Minibinder mutations against an Hpt domain-containing protein

The target is an Hpt domain-containing protein from Ruthenibacterium.

Target sequence: MNEPEFFSQLKAVDIDIDTALERFMGNQGLYVRFLLQLPEMLDFEAMRQSLEAQDQEAFYHQIHTLKGTAANLGVSAVSDCAHAILAELRTGGFRNMKKLQELLKEIETESERVVDTIHYCKGA

Starting binder sequence: MEKERKRRKILRLVRKLERALDDDDDEDTFIDFLLQILIAMADSGDDDAGLDPEERRVLRSAIRRAAKRARGNRLAAAIAEFILELI

Structure prediction before any mutation:
């Protein structure tokens, strides 16, 4: 798959690649390298542990970090879900554990979907 | 000569990063300088970018400082770790 077609596929999964690539000074290889590391950057096991423990300070910090990281890579689906978690924590804390768990799972799924899309496009 | 110009570009970027750290600039500034350093090192095609041991020590120190200041940003940490692997 050529580069314009590859980036069109990433835009189809709601990645703001134009803005993110601008930060990488047009270096697609480095952008893709760090984009593929997104699931490991996010340390979902640590976030799950903090959520299970209802540790508001740790969980809020982890999600705030995740939101910024995803935004810098242009992964709006992840950043928007992180924003929703932060909003829920501010208004209700851990009262709605099911919603918080669902949003965190969505973040994990979306970050893995980005990685899968990159691998599919390179494999094609 | 081209290698020497890339070396000087990297060292200038390191000094800019150090100044931004001293001025308490935001994390986006650190990410931008870290990326510029990484890209300059990648363009050199050399494992140490032509830096002597003291210059590499200065670079490592600046990168570690930036990563610590940006510890709330996993992208900055990942970029810094990659730079440290290259030097």
């Amino acid at each position: 798959m050529n580069e314009p077609e590859f980036f069109s596929q990433l835009k189809a999964v709601d990645i703001d690649i134009d803005t993110a690539l601008e930060r990488f000074m047009g270096n697609q290889g480095l952008y893709v390298r760090f984009l593929l590391q997104l699931p490991e950057m996010l340390d979902f096991e640590a976030m799950r542990q903090s959520l299970e423990a209802q540790d508001q300070e740790a969980f809020y910090h982890q999600i705030h970090t995740l939101k910024g990281t995803a935004a810098n890579l242009g992964v709006s689906a992840v950043s928007d879900c992180a924003h929703a978690i932060l909003a829920e924590l501010r208004t209700g804390g851990f009262r709605n554990m099911k919603k918080l768990q669902e949003l965190l799972k969505e973040i994990e799924t979306e970050s893995e979907r980005v990685v899968d899309t990159i691998h599919y496009c390179k494999g094609a | 000569m081209e290698k020497e110009r890339k070396r000087r570009k990297i060292l200038r970027l390191v000094r800019k990063l150090e100044r931004a750290l001293d001025d308490d600039d935001d994390e986006d500034t650190f990410i931008d300088f870290l990326l510029q350093i990484l890209i300059a090192m990648a363009d050199s095609g050399d494992d140490d970018a032509g830096l002597d041991p003291e210059e590499r020590r200065v670079l490592r120190s600046a990168i570690r400082r930036a990563a610590k200041r940006a510890r709330g940003n996993r992208l900055a940490a990942a970029i810094a770790e990659f730079i440290l692997e290259l030097i």

Every structure here is computed, and every change in binding is a prediction rather than a measurement.

The first candidate combines the binder mutations L35I, S44A, A78S and F82H. In the starting design, L35 rests against target R23 and F24, A78 against target F34, and F82 against target R33 and F34, while S44 has no steady contact. Predicted binding is far weaker, and no reliable bound pose emerges. Two polar side chains beside the F34 ring may be costly, but the effects of the mutations cannot be separated.

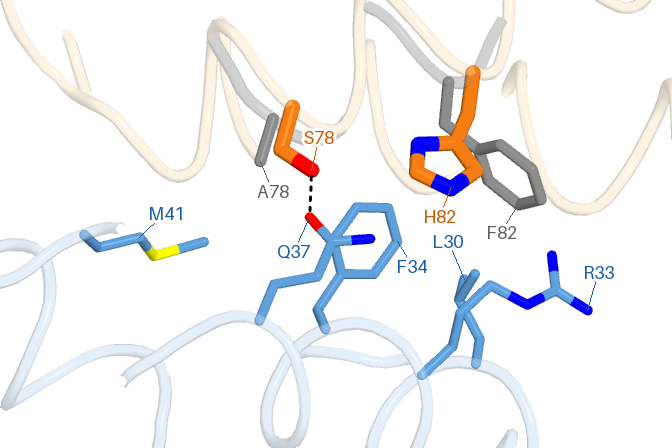
F82H and A78S near target R33, F34 and Q37, with old side chains in gray, new ones in orange and target residues in blue. The close-ups each come from a single predicted structure, whose polar contacts are dashed; the text goes by what most predictions agree on, which may be fewer bonds.

Next come Q36R, R74K, A78V and F82M. Binder Q36 lies against target M25 and R74 against target M41, while A78 and F82 share target F34. The modelled interaction gets much weaker, and the binder's placement becomes uncertain. A branched valine may crowd F34, though the other mutations could also be responsible.

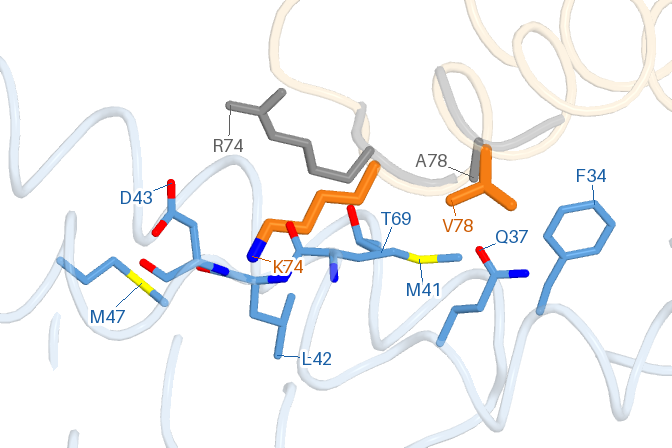
R74K and A78V laid onto the earlier design's pose, near target F34, Q37 and M41.

E85I replaces a glutamate on binder helix 4 that only grazes target R33. This is predicted to diminish binding, and leaves no dependable pose. Despite the marginal contact, a negative charge near that arginine may offer an attraction that isoleucine cannot.

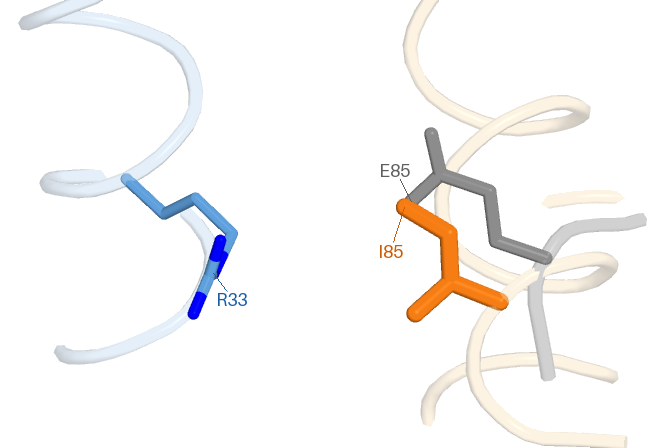
E85I beside target R33.

D32N and L38Y both fall on binder helix 2, where D32 forms a salt bridge with target R23 and L38 contacts target L30 and F34. Predicted binding is much weaker, with no settled arrangement of the two chains. Asparagine gives up the charge pairing and tyrosine adds bulk against a hydrophobic patch, so either could be the cause.

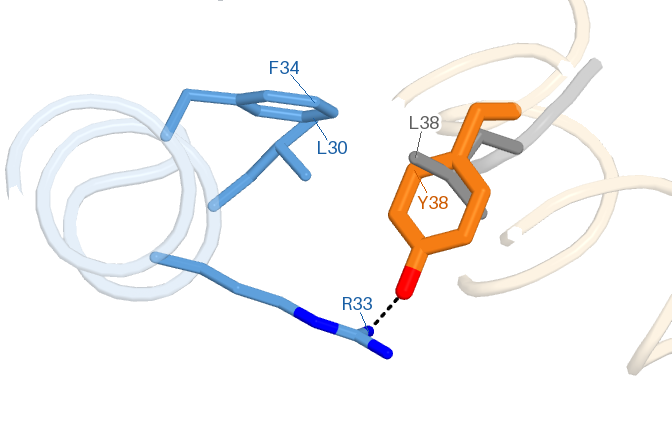
L38Y with target L30, R33 and F34.

I79M and F82W alter two helix 4 residues that lean on target F34, with F82 also reaching target R33. The pair is predicted to diminish binding sharply, and the complex is no longer well defined. A longer chain and a larger ring may not fit around F34 together.

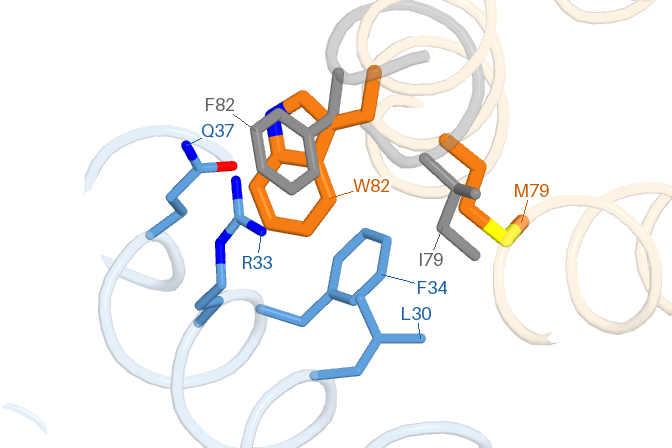
F82W and I79M near target L30, R33 and F34.

A78I, on its own, changes the alanine whose methyl group sits against target F34. The modelled interaction gets far weaker, without a trustworthy pose. Helix 4 probably approaches the target too closely here to admit isoleucine. The earlier serine and valine candidates fit a need for a small, nonpolar side chain, although they carry other mutations.

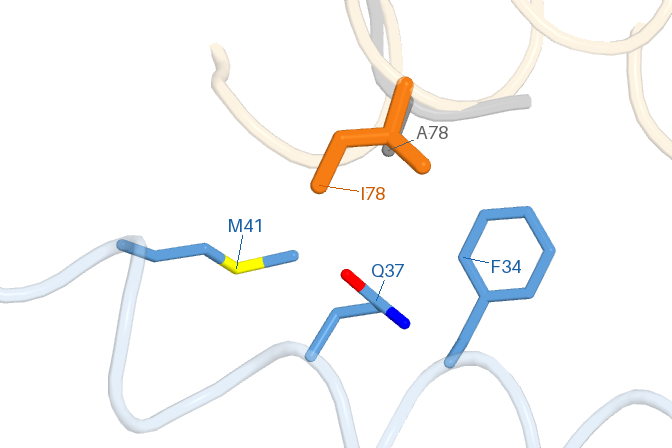
A78I facing target F34, Q37 and M41.

In L38N, the binder leucine touching target L30 and F34 becomes asparagine. Predicted binding is much weaker, and the binder finds no clear position. A likely reason is that the amide lacks hydrogen-bond partners among these hydrophobic residues. Asparagine is also a poor helix former.

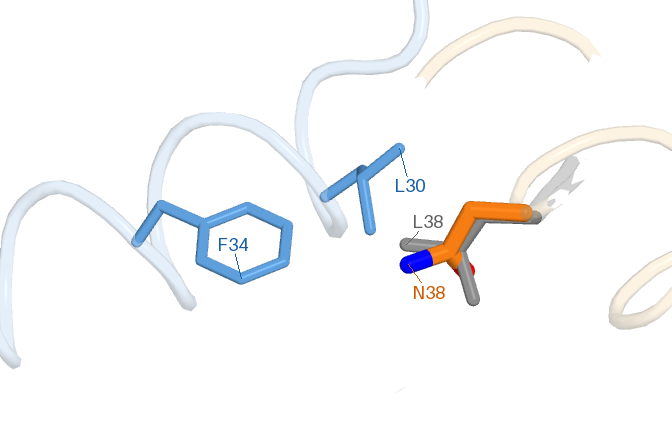
L38N next to target L30 and F34.

L35K puts a lysine where the binder's leucine meets target R23 and F24. It is predicted to diminish binding greatly, and no convincing complex forms. In this setting, trading hydrophobic packing for a positive charge near an arginine seems to go uncompensated.

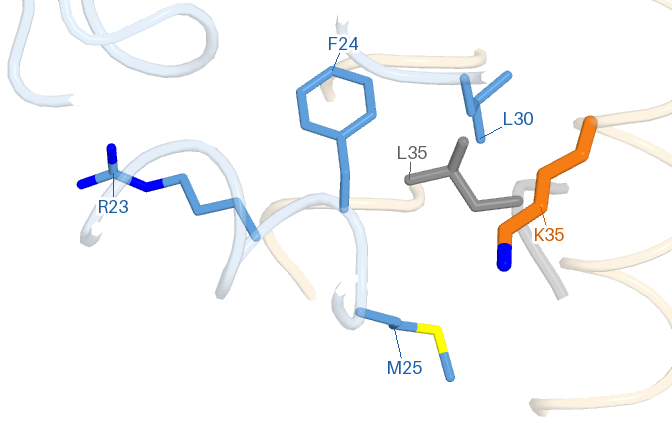
L35K among target R23, F24, M25 and L30.

The next candidate carries D28P, I39T, F82L and E85Q. Binder D28 pairs with target R23, I39 contacts target M25 and L30, F82 lies on target R33 and F34, and E85 brushes R33. The modelled interaction gets much weaker, and the pose is unresolved. Losing two acids near target arginines could matter, as could a proline in helix 2 or a hydroxyl beside M25.

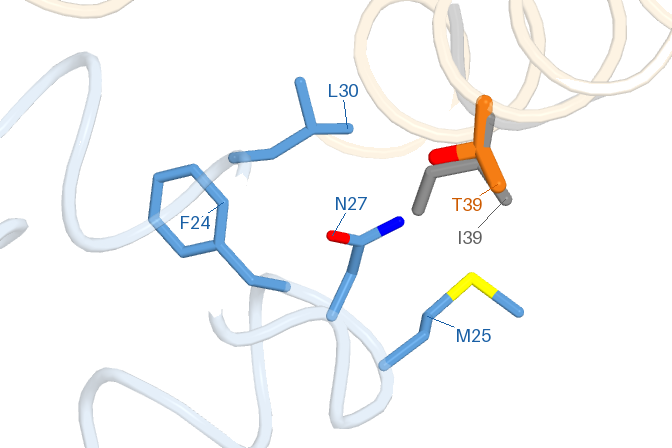
I39T laid onto the earlier design's pose, with target F24, M25, N27 and L30.

I39V removes one carbon from the binder side chain lying against target M25 and L30. Predicted binding is stronger, and this candidate replaces the starting design as the running best. V39 keeps M25 but lets go of L30, which binder F82 now reaches. The shorter, still nonpolar side chain may let the helices settle more comfortably on the target.

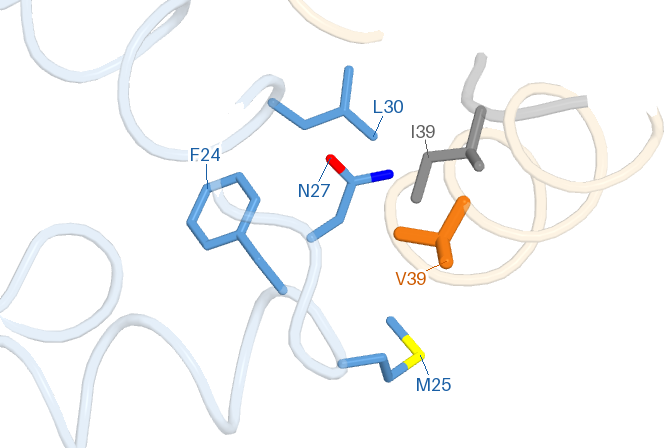
I39V near target F24, M25, N27 and L30.

L35K is now made in the binder containing V39, where L35 contacts target F24. The modelled interaction gets far weaker, and the binder cannot be placed with any certainty. Valine at position 39 is apparently not enough to accommodate the lysine.

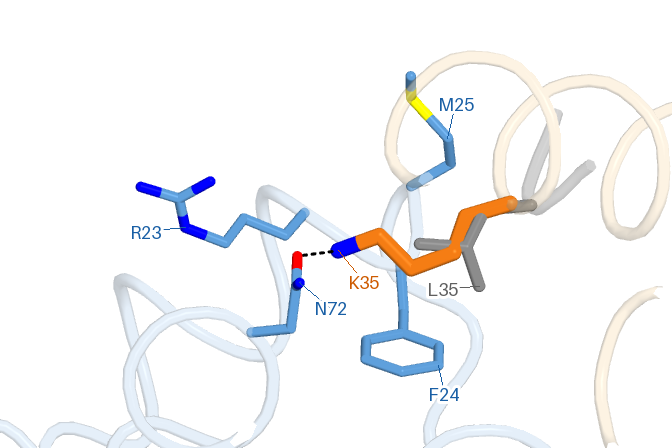
L35K with target R23, F24, M25 and N72.

R69Q changes an arginine on binder helix 3 that makes no lasting contact with the target. The mutation is predicted to boost binding and joins I39V in the running best. Q69 has no steady contact either, so the contacts do not explain the gain. An indirect effect through the binder's charge or fold is possible.

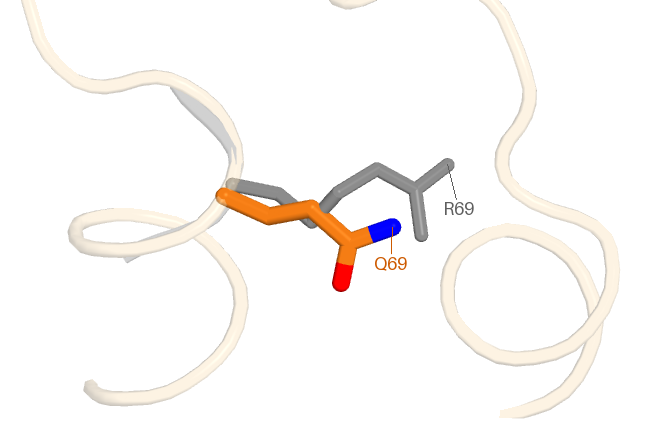
R69Q, with no target residue close enough to be drawn.

Q36F swaps the binder glutamine resting on target M25 for an aromatic ring. Predicted binding is far weaker. The binder adopts a different pose, in which F36 contacts target F34, M41, T69, N72 and L73. The ring seems to be drawn to the surface otherwise occupied by helix 4, so its new contacts probably come at the expense of the existing interface.

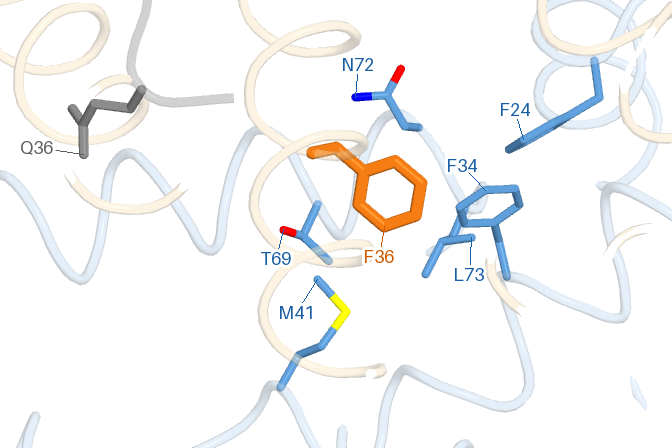
Q36F with the old binder laid onto the new pose, near target F34, M41, T69, N72 and L73.

L35K is next paired with F82A. In the running best, binder L35 touches target F24, and F82 spans target L30, R33 and F34. The modelled interaction gets stronger, and both mutations are carried forward. K35 still lies along F24 and now hydrogen-bonds to target N72 and the backbone of target R23, despite the nearby positive charge of that arginine. A82 retains only F34, and binder E85 gains a salt bridge to R33.

Removing the ring may let the binder shift enough for the lysine to find partners, which would explain why L35K alone fares so differently. However, F82A is never tested alone, and the earlier lysine candidates also lack R69Q.

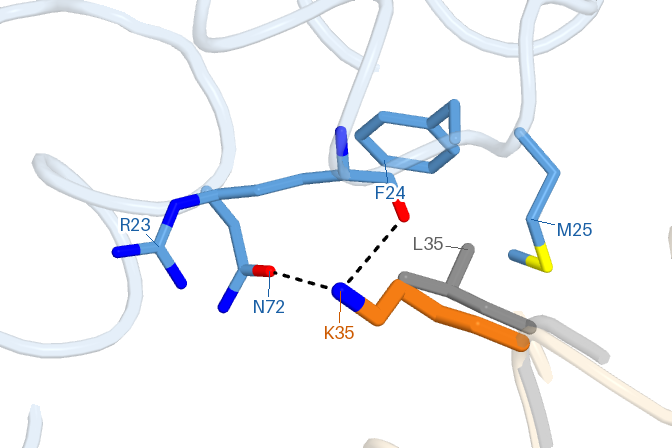
L35K beside target R23, F24, M25 and N72.

D28N and R74K follow. By now binder D28 only skims target H64 and G68, while R74 lies on target M41 and hydrogen-bonds to the backbone of target E40. Predicted binding is essentially unchanged, and the running best stays. Both new residues reproduce the old contacts, and binder D26 picks up a hydrogen bond to H64. Lysine appears able to stand in for arginine, as both offer an aliphatic stem and a hydrogen-bond donor.

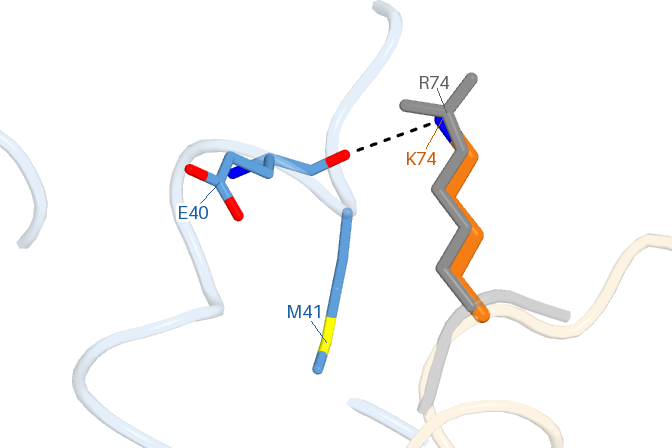
R74K against target E40 and M41.

E27K and D28Q replace neighboring acids on binder helix 2. E27 hydrogen-bonds to target H61, and D28 is in light contact with target H64 and G68. Together they are predicted to diminish binding by a wide margin. K27 holds no steady contact, and Q28 just reaches target G68 and N72. The lost bond to H61 is the likelier cause, since position 28 tolerates losing its charge in D28N, though glutamine's extra length may contribute.

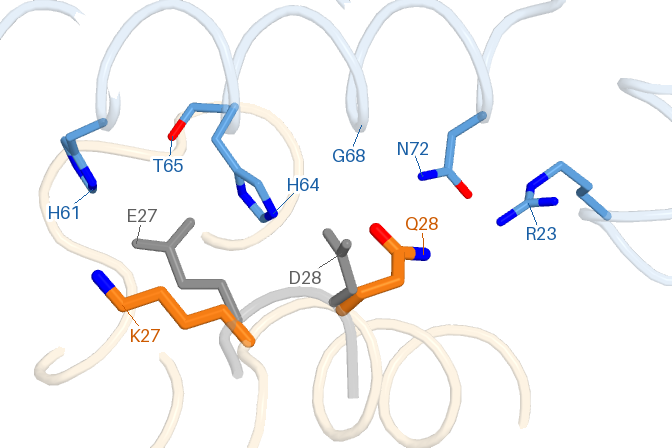
D28Q and E27K near target H61, H64, T65, G68 and N72.

Another candidate brings together L38A, A42D, S61A and R74K. Binder L38 contacts target L30 and F34, A42 grazes target N27 and L30, S61 has no regular partner, and R74 engages target M41 and the E40 backbone. Predicted binding is stronger, and all four enter the running best. D42 hydrogen-bonds to N27 and rests on L30, while A38 only brushes L30. A61 makes no steady contact, and K74 keeps the arginine's contacts.

The new bond to N27 is a plausible source of the gain, but no candidate isolates it. Position 38 can evidently do without leucine here, perhaps because alanine, unlike asparagine or tyrosine, is small, nonpolar and well suited to a helix.

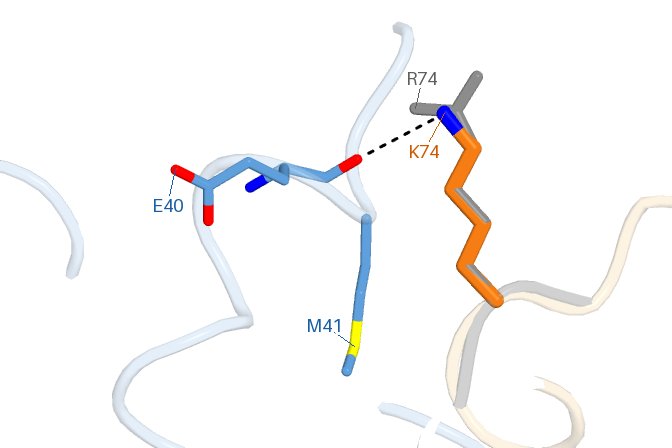
R74K alongside target E40 and M41.

E18Q, E27D, R56A and N73D are made together. Binder E27 now hydrogen-bonds to target H61 and T65, and the loop residue N73 lies against T65, whereas E18 and R56 have no steady target contact. The modelled interaction gets weaker. D73 stays on T65, and Q18 and A56 remain unengaged, but D27 loses its hydrogen bonds. Aspartate keeps the charge yet is one carbon shorter, which suggests that reach matters, although the other mutations may share the cost.

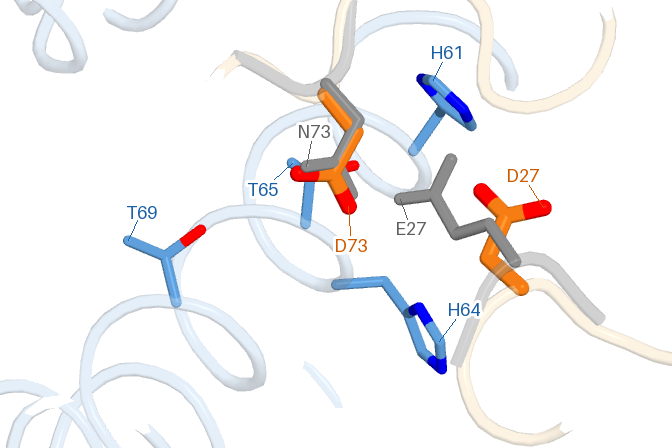
N73D and E27D near target H61, H64, T65 and T69.

R12S and D28N change a helix 1 arginine with no lasting target contact and the aspartate that skims target H64 and G68. Predicted binding stays about level, so neither is kept. S12 has no steady contact, and N28 sits much as the aspartate does. Binder D26 gains a hydrogen bond to H64 and binder R71 meets target H61, with no clear net benefit.

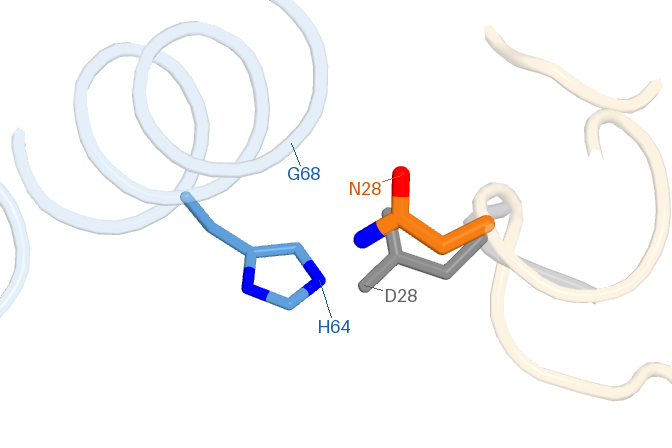
D28N beside target H64 and G68.

The best design overall carries L35K, L38A, I39V, A42D, S61A, R69Q, R74K and F82A. Its predicted binding is far stronger than that of the starting design, and its interface is modelled with confidence.

Final binder sequence: MEKERKRRKILRLVRKLERALDDDDDEDTFIDFLKQIAVAMDDSGDDDAGLDPEERRVLRAAIRRAAKQARGNKLAAAIAEAILELI

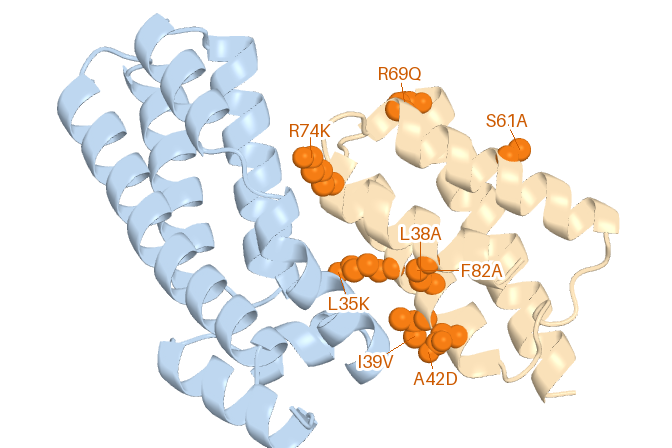
The whole final complex, with the target in pale blue, the binder in pale orange and the side chains that differ from the start as orange spheres.

Against this target, the predictions favor compact nonpolar side chains around F34. Binder L75, A78, I79 and A82 cover that ring from helix 4, with L75 also reaching target M41, T69 and N72. On helix 2, binder Q36 and V39 rest on target M25, and alanine is tolerated at position 38.

Around this patch, they favor polar side chains that can reach specific partners. Binder E27 bonds to target H61 and T65, D42 to target N27, and E85 to target R33. Lysine or arginine at binder position 74 serves both target M41 and the E40 backbone. Binder K35 bonds to target N72 and the R23 backbone, but is favored only in designs that also have A82 and Q69.

The predictions argue against bulk at binder position 78, an aromatic ring at 36, asparagine at 38 and isoleucine in place of E85. Shortening E27 or reversing its charge also looks unfavorable, though both are seen only alongside other mutations.